# Varying a nanobody against a bacterial growth inhibitor

The target is a growth inhibitor from the Terrabacteria group.

Target sequence: MMISSKPSIGDIWLAWVEFADHPNVGKVRPVVVIDVQNDTCTVVAAKITSKNLEVDSSGKCIPILDWATYGLRRPSYIRLDQKLELSFEKLLRDAPIGRLSRIYLDVISDALNNL

Starting nanobody, numbered sequentially along the chain: QVQLVESGGGLVQAGGSLRLSCAASGLISYIVIMAWFRRAPGKEREFVAAILWRIGNTNYADSVKGRFTISRDHAKNTVSLQMNSLRPEDTAVYYCAATPDFDDDSDFEEDDFDYWGQGTRVTVSA

Modelled complex:
């Protein structure tokens, strides 16, 4: 089943994310698209979590303070240390739930260059 | 805005089967998960089964695994619950629920679902 919108960098999608040790078991969670591979219909994405995590001064966890603007249910963090490669088939809606502003995209880019 | 209408409830003897249906209308292209919950007399609503609308993956409460099957029909915009090997403790009002979003703090809890039907009554006699 194909999504009706093509993913683009900065999109927030709901995705089916399988657990590493249990390939038939997974969880629905938001992810942010950091790269798109249209020829294989896959994205590279970072997990978004609403769990209260320690602040990571190295930039691996980026807080999303204006979370409601981007379609999220509650205050959330981008986990750049938890990147995923996902088929478009794992994206659970016909369209993203939101799209990050350029400020966040610049922060993500800077953080990925320093990993 | 999504409207959910359940049907198919009734009286059935223990060991019998019943099939519930939930028709969805409105802004349904945004729905991610549809689910069934139930409320037994004097109890809180509890999770029964859920299905990811797009990809068809399912989850079940332990009490109904192997007896109940949730399914969806994209052409009819319906979700169904086939209930086999019914027991008196399955007696409840069954509610269809739906949500357009979910996160890693979400579980199949009442609070995680935004849209609710009015319910259909199932009575399982001994």
């Amino acid at each position: 089943m194909m999504i009706s919108s093509k993913p683009s960098i900065g999109d927030i999608w709901l995705a089916w994310v399988e657990f590493a040790d249990h390939p038939n078991v997974g969880k629905v969670r938001p992810v942010v698209v950091i790269d798109v591979q249209n020829d294989t219909c896959t994205v590279v994405a970072a997990k978004i979590t609403s769990k209260n995590l320690e602040v990571d001064s190295s930039g691996k966890c980026i807080p999303i303070l204006d979370w409601a603007t981007y379609g999220l249910r509650r205050p959330s963090y981008i986990r750049l240390d938890q990147k995923l490669e996902l088929s478009f088939e794992k994206l659970l809606r016909d369209a993203p739930i939101g799209r990050l502003s350029r400020i966040y995209l610049d922060v993500i880019s800077d953080a990925l260059n320093n990993l | 805005q999504v409207q959910l209408v359940e049907s198919g409830g009734g009286l059935v003897q223990a060991g019998g089967s019943l099939r519930l249906s939930c028709a969805a209308s409105g802004l349904i292209s945004y729905i991610v998960i549809m689910a069934w919950f139930r409320r037994a007399p004097g109890k809180e609503r509890e999770f029964v089964a859920a299905i990811l609308w797009r990809i068809g993956n399912t989850n079940y409460a332990d009490s109904v695994k192997g007896r109940f099957t949730i399914s969806r029909d994209h052409a009819k915009n319906t979700v169904s619950l086939q209930m086999n090997s019914l027991r008196p403790e399955d007696t409840a009002v069954y509610y269809c629920a739906a949500t357009p979003d979910f996160d890693d703090d979400s579980d199949f809890e009442e609070d995680d679902f935004d849209y609710w039907g009015q319910g259909t009554r199932v009575t399982v006699s001994a």

Every structure and change in binding described here is a prediction, not a measurement.

## Step 1: p.Asp105Gly and p.Asp112Glu

Together, the nanobody replacements p.Asp105Gly and p.Asp112Glu make the starting design far less likely to bind, by the model. Both sit in CDR3, the third binding loop. Asp105 hydrogen-bonds to the target's Ser50 and rests against its Arg74, while Asp112 only grazes its Arg73.

The variant cannot be placed reliably on the target. Losing the Asp105 side chain is the likelier cause, though the pair is not separated. The starting design remains the running best.

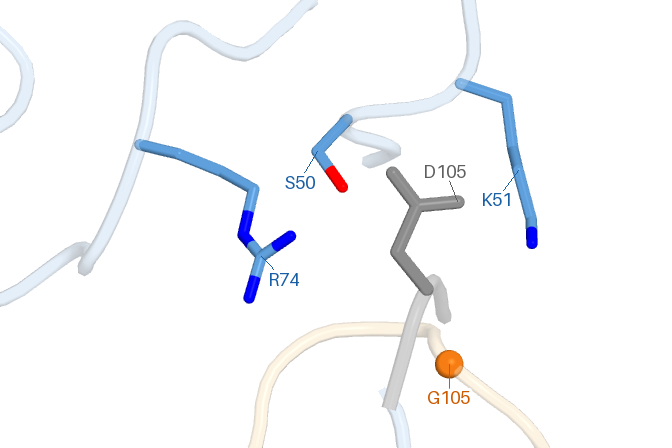
The p.Asp105Gly site, with the old side chain in gray, the new residue in orange, and target Ser50, Lys51 and Arg74 in blue. In every panel, a dashed line is a polar contact in that particular model; the text follows the consensus of the predictions, so the two can differ.

## Step 2: p.Arg54Leu

With p.Arg54Leu in CDR2, predicted binding becomes far less likely, so arginine stays. Arg54 lies against target Met1, Ile3 and Leu92 and hydrogen-bonds to the backbone of Leu91 and Arg93. Leucine offers a greasy surface but no side-chain hydrogen bonds, which may be why no convincing complex emerges.

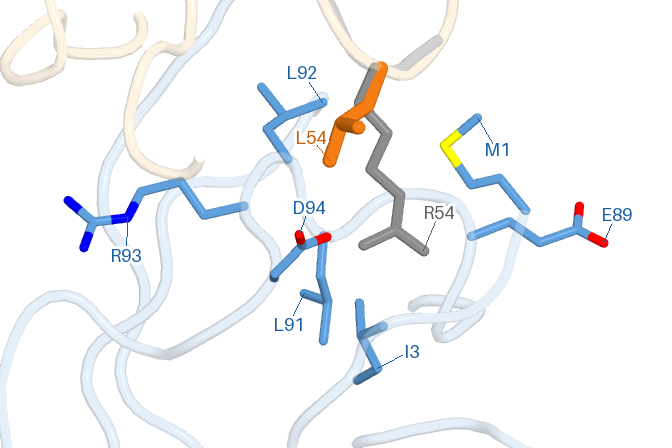
The p.Arg54Leu variant laid onto the earlier pose, near target Met1, Ile3 and Leu91 to Asp94.

## Step 3: p.Arg54Ser

The model rates p.Arg54Ser far less likely to bind than the running best, and it is dropped. Its position on the target is uncertain. Serine can donate a hydrogen bond, but it is probably too short to reach the target backbone at Leu91 and Arg93.

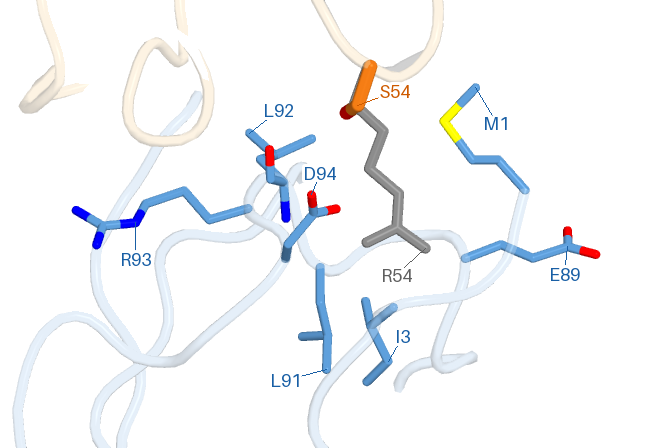
The p.Arg54Ser variant laid onto the earlier pose, beside target Leu91, Leu92 and Arg93.

## Step 4: p.Tyr30Asp and p.Asn57Ile

Combining p.Tyr30Asp and p.Asn57Ile makes the nanobody more likely to bind, by the model, and gives a new running best. In CDR1, Tyr30 simply leans on target Arg93, whereas the negatively charged Asp30 keeps that contact and adds a salt bridge. In CDR2, Ile57 meets target Trp16 as asparagine does, but with a nonpolar side chain that should suit the aromatic ring.

Elsewhere, binder Asp104 gains contact with target Lys51, and binder Asp103 loses its packing against target Arg74. Either replacement, or both, could supply the improvement.

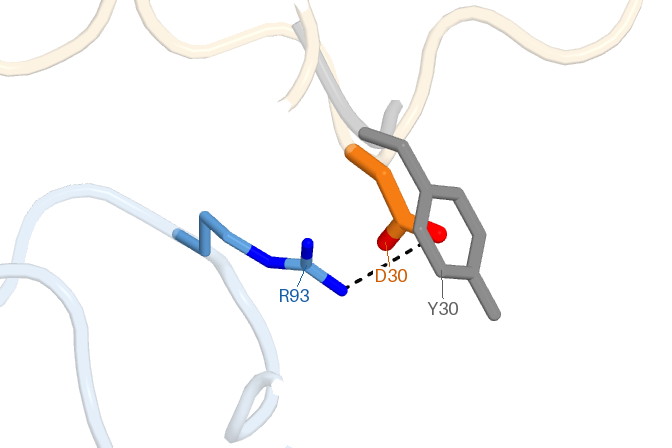
The p.Tyr30Asp replacement beside target Arg93.

## Step 5: p.Val32Leu and p.Pro100Tyr

A variant carrying p.Val32Leu and p.Pro100Tyr is predicted to be far less likely to bind and is set aside. In the running best, Val32 of CDR1 nestles among target Leu14, Leu92 and Arg93, and the backbone of Pro100 in CDR3 hydrogen-bonds to the same arginine. Two larger side chains may crowd this spot, but there is no dependable structure to confirm it.

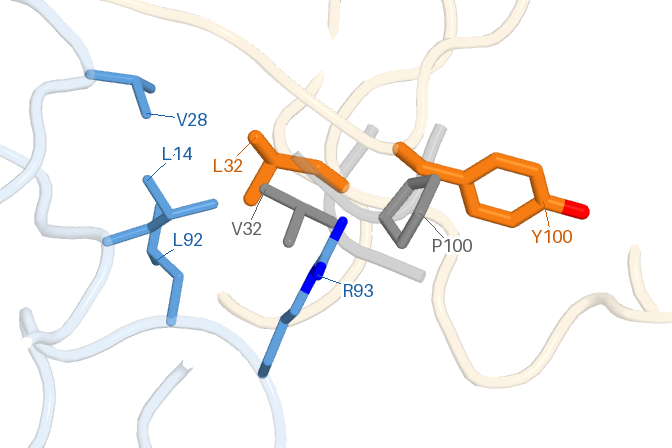
The p.Val32Leu and p.Pro100Tyr replacements with target Leu14, Val28, Leu92 and Arg93.

## Step 6: p.Asp103Thr and p.Asp104Ser

Binding is far less likely, by the model, after p.Asp103Thr and p.Asp104Ser, so both aspartates stay. Asp103 touches target Pro30 and forms a salt bridge with Arg74. Asp104 pairs with target Arg29 and hydrogen-bonds to Thr49 and Ser50.

The variant finds no trustworthy fit. Removing two negative charges that face a basic patch is a plausible reason.

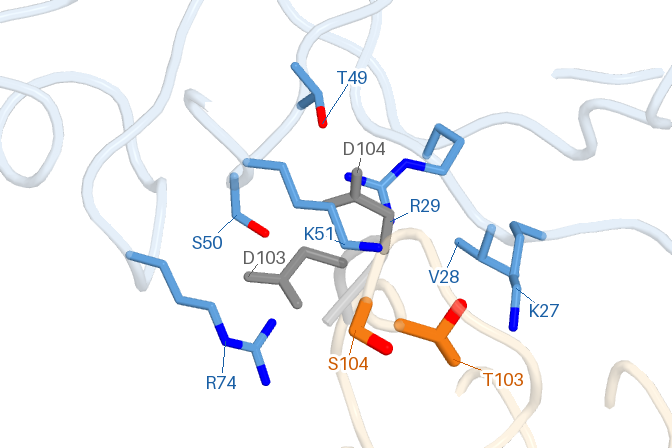
The p.Asp103Thr and p.Asp104Ser replacements near target Arg29, Thr49, Ser50 and Arg74.

## Step 7: p.Leu52Ile and p.Pro100Leu

The pair p.Leu52Ile and p.Pro100Leu comes out more likely to bind in the model, and both join the running best. Ile52 in CDR2 covers the same hydrophobic target residues as leucine: Trp16, Val28 and Leu92. Leu100 retains the backbone hydrogen bond to target Arg93.

These unchanged contacts do not explain the gain. The loops may settle differently, since binder Arg54 now rests against target Arg93 and the backbone of binder Ser106 hydrogen-bonds to target Lys27.

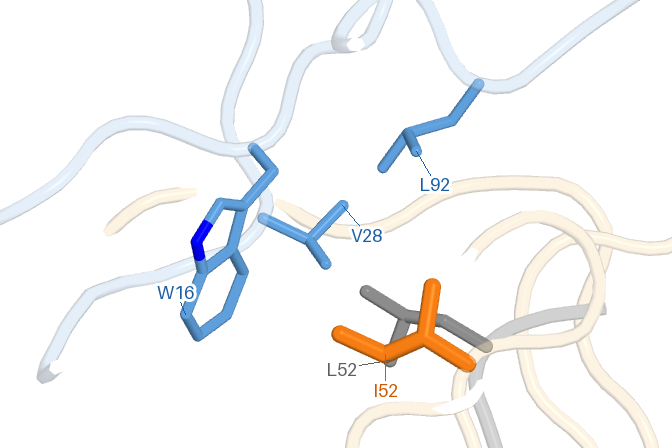
The p.Leu52Ile replacement with target Trp16, Val28 and Leu92.

## Step 8: p.Asp104Val and p.Asp105Tyr

Introducing p.Asp104Val and p.Asp105Tyr leaves the design far less likely to bind, by the model, and neither is kept. In the running best, both aspartates hydrogen-bond to target Ser50, with salt bridges from Asp104 to target Arg29 and from Asp105 to target Arg74. No reliable complex is predicted for the variant. A nonpolar valine and a bulky, neutral tyrosine presumably match this charged surface poorly.

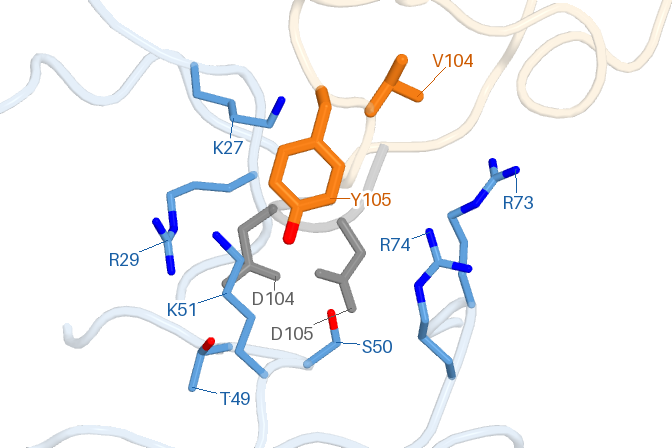
The p.Asp104Val and p.Asp105Tyr variant laid onto the earlier pose, near target Arg29, Ser50, Lys51 and Arg74.

## Step 9: p.Arg54His and p.Ile55Val

By the model, p.Arg54His with p.Ile55Val is far less likely to bind, so the running best stands. There, Arg54 hydrogen-bonds to the target backbone at Leu91 and Arg93 and forms a salt bridge with Asp94, while Ile55 lies against target Trp16 and Leu92.

Both replacements shorten the side chain, so histidine may miss the backbone and valine may cover less hydrophobic surface. The variant's placement is too uncertain to tell.

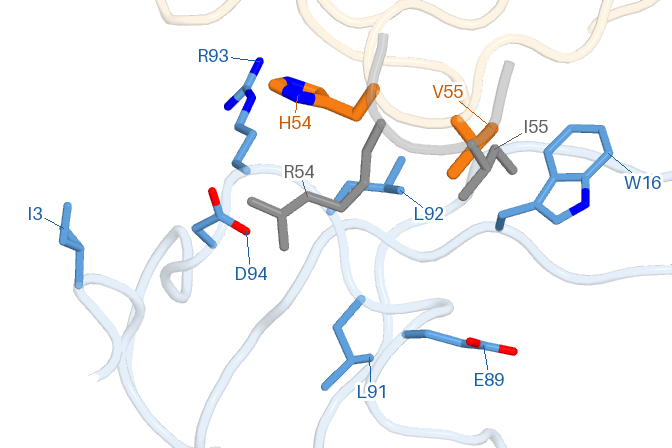
The p.Arg54His and p.Ile55Val replacements with target Trp16 and Leu91 to Asp94.

## Step 10: p.Asp101Tyr

The replacement p.Asp101Tyr makes the nanobody far more likely to bind, by the model, and is carried forward. Asp101 in CDR3 contacts only target Arg73, with which it forms a salt bridge. Tyrosine still lies against Arg73, hydrogen-bonds to its backbone, and also reaches target Leu14, Leu72 and Ile97.

The ring probably fills a hydrophobic site that aspartate leaves unused. Arg73 also keeps a charged partner, because binder Asp114 now pairs with it.

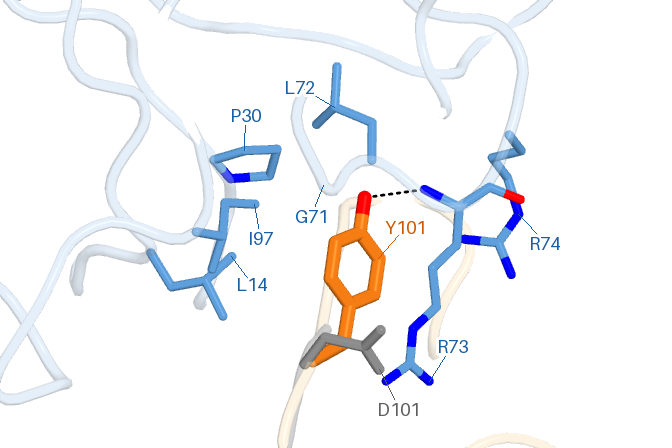
The p.Asp101Tyr replacement among target Leu14, Leu72, Arg73 and Ile97.

## Step 11: p.Asp30Asn

After p.Asp30Asn, the predicted likelihood of binding is essentially unchanged, and Asp30 stays. Asparagine remains against target Arg93 and trades the salt bridge for a hydrogen bond, while binder His74 picks up a contact with target Met1. A polar partner for Arg93 seems sufficient here, even without a charge.

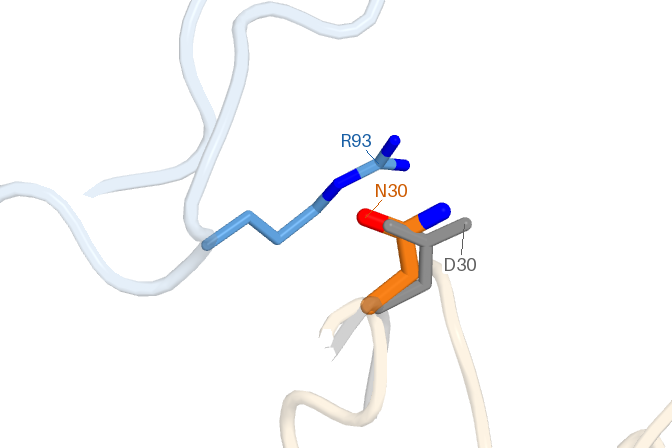
The p.Asp30Asn replacement next to target Arg93.

## Step 12: p.Phe102Trp and p.Asp104Ser

The model finds p.Phe102Trp plus p.Asp104Ser less likely to bind, and the pair is dropped. Phe102 touches target Lys27 and Val28, but tryptophan keeps only Val28. Ser104 hydrogen-bonds to the Val28 backbone and gives up aspartate's network with target Arg29, Thr49, Ser50 and Lys51.

Binder Asp103 and Asp105 now pair with Arg29 but stop packing against target Arg74, and Tyr101 loses its hydrogen bond. The loop appears to rearrange without fully compensating.

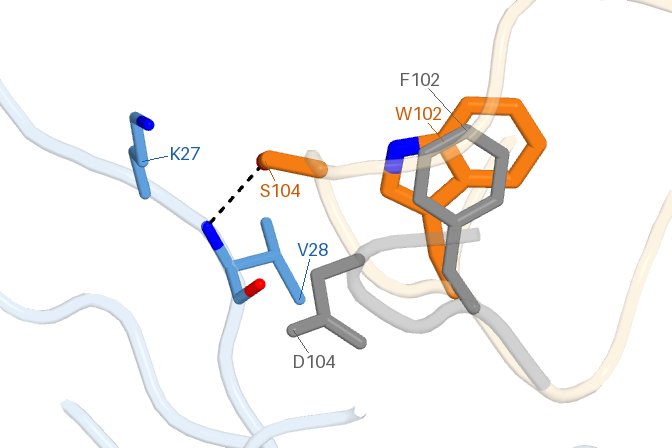
The p.Phe102Trp and p.Asp104Ser replacements near target Lys27 and Val28, with the old binder laid onto the new pose.

## Step 13: p.Asp103Glu

With p.Asp103Glu, the design is less likely to bind, by the model, so aspartate is retained. Glutamate preserves the salt bridge to target Arg74 but loses contact with Pro30. Binder Asp104 also lets go of target Thr49, and Tyr101 no longer hydrogen-bonds to the target backbone. One extra methylene seems enough to disturb the neighbors, even with the charge conserved.

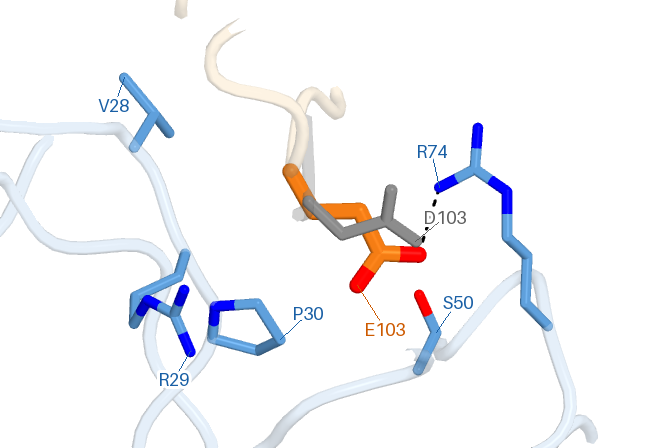
The p.Asp103Glu replacement with target Arg29, Pro30 and Arg74.

## Step 14: p.Leu100Phe

The p.Leu100Phe variant is about as likely to bind as the running best, by the model, and leucine stays. Phenylalanine only brushes target Leu14, Arg73 and Arg93, and the backbone hydrogen bond to Arg93 disappears. This suggests that the bond is dispensable and that the position tolerates a ring without profiting from it.

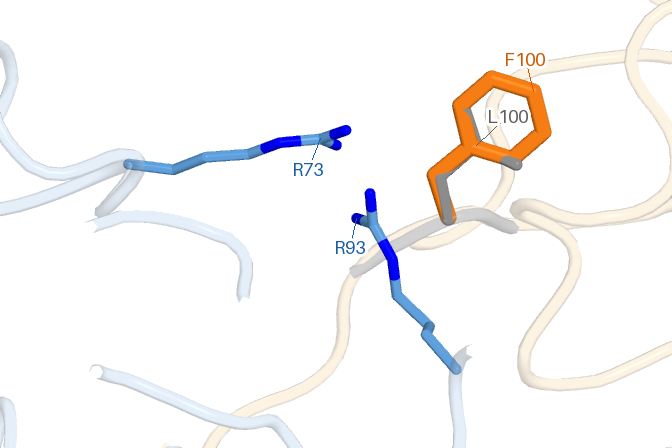
The p.Leu100Phe replacement near target Arg73 and Arg93.

## Step 15: p.Arg54Gln and p.Asp114Glu

Making p.Arg54Gln and p.Asp114Glu together leaves predicted binding about as likely as before, and neither is adopted. Gln54 lacks the salt bridge to target Asp94 but hydrogen-bonds to the backbone of Leu91 and Arg93. Glu114 maintains the salt bridge to target Arg73. Some packing against target Leu92 and Arg74 is lost elsewhere, at no evident net cost.

Set beside leucine, serine and histidine, glutamine suggests that position 54 needs reach and a hydrogen-bond donor more than a positive charge.

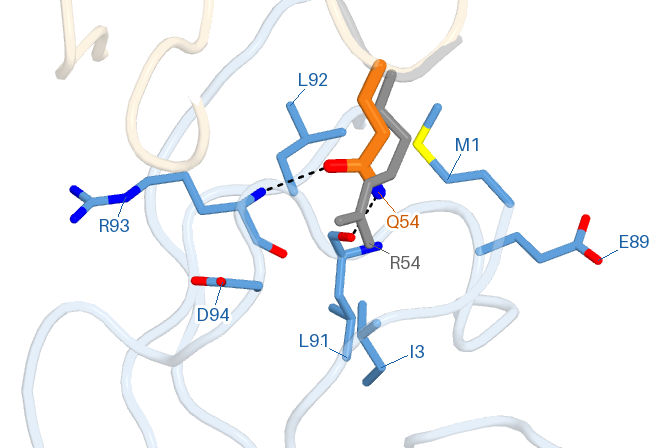
The p.Arg54Gln replacement beside target Leu91, Leu92, Arg93 and Asp94.

## What this target wants from a binder

The best design overall comes from step 10 and carries p.Tyr30Asp, p.Leu52Ile, p.Asn57Ile, p.Pro100Leu and p.Asp101Tyr. By the model, it is far more likely to bind than the start, and its interface is predicted with confidence.

Final sequence: QVQLVESGGGLVQAGGSLRLSCAASGLISDIVIMAWFRRAPGKEREFVAAIIWRIGITNYADSVKGRFTISRDHAKNTVSLQMNSLRPEDTAVYYCAATLYFDDDSDFEEDDFDYWGQGTRVTVSA

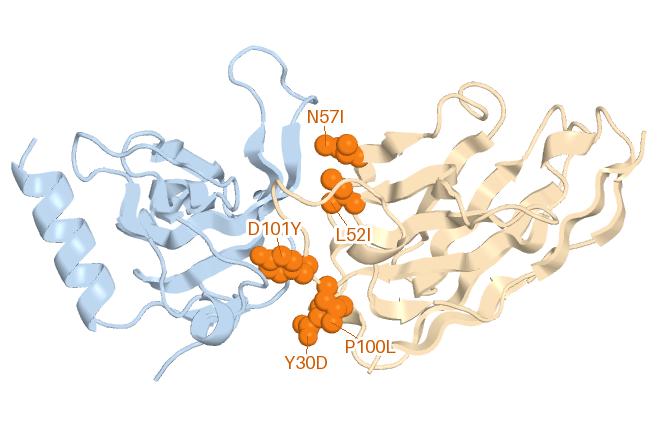
The final complex, with the target in pale blue, the binder in pale orange, and side chains that differ from the start as orange spheres.

The predictions favor a CDR3 that combines aromatic packing with short acidic side chains. Tyrosine at 101, against target Leu14, Leu72 and Ile97, gives the only large gain traced to a single replacement. Phe102 covers target Val28, and aspartates at 103 to 105 suit the basic, polar patch of Arg29, Ser50, Lys51 and Arg74.

In CDR2, they favor isoleucines at 52, 55 and 57 around target Trp16, plus a long hydrogen-bond donor at 54, either arginine or glutamine. There is some latitude elsewhere: aspartate or asparagine at 30, leucine or phenylalanine at 100, and apparently either acid at 114.

The predictions argue against short or nonpolar side chains at 54, enlarging 32 and 100 together, lengthening Asp103, and stripping charge from 103 to 105, though that last warning rests on paired replacements.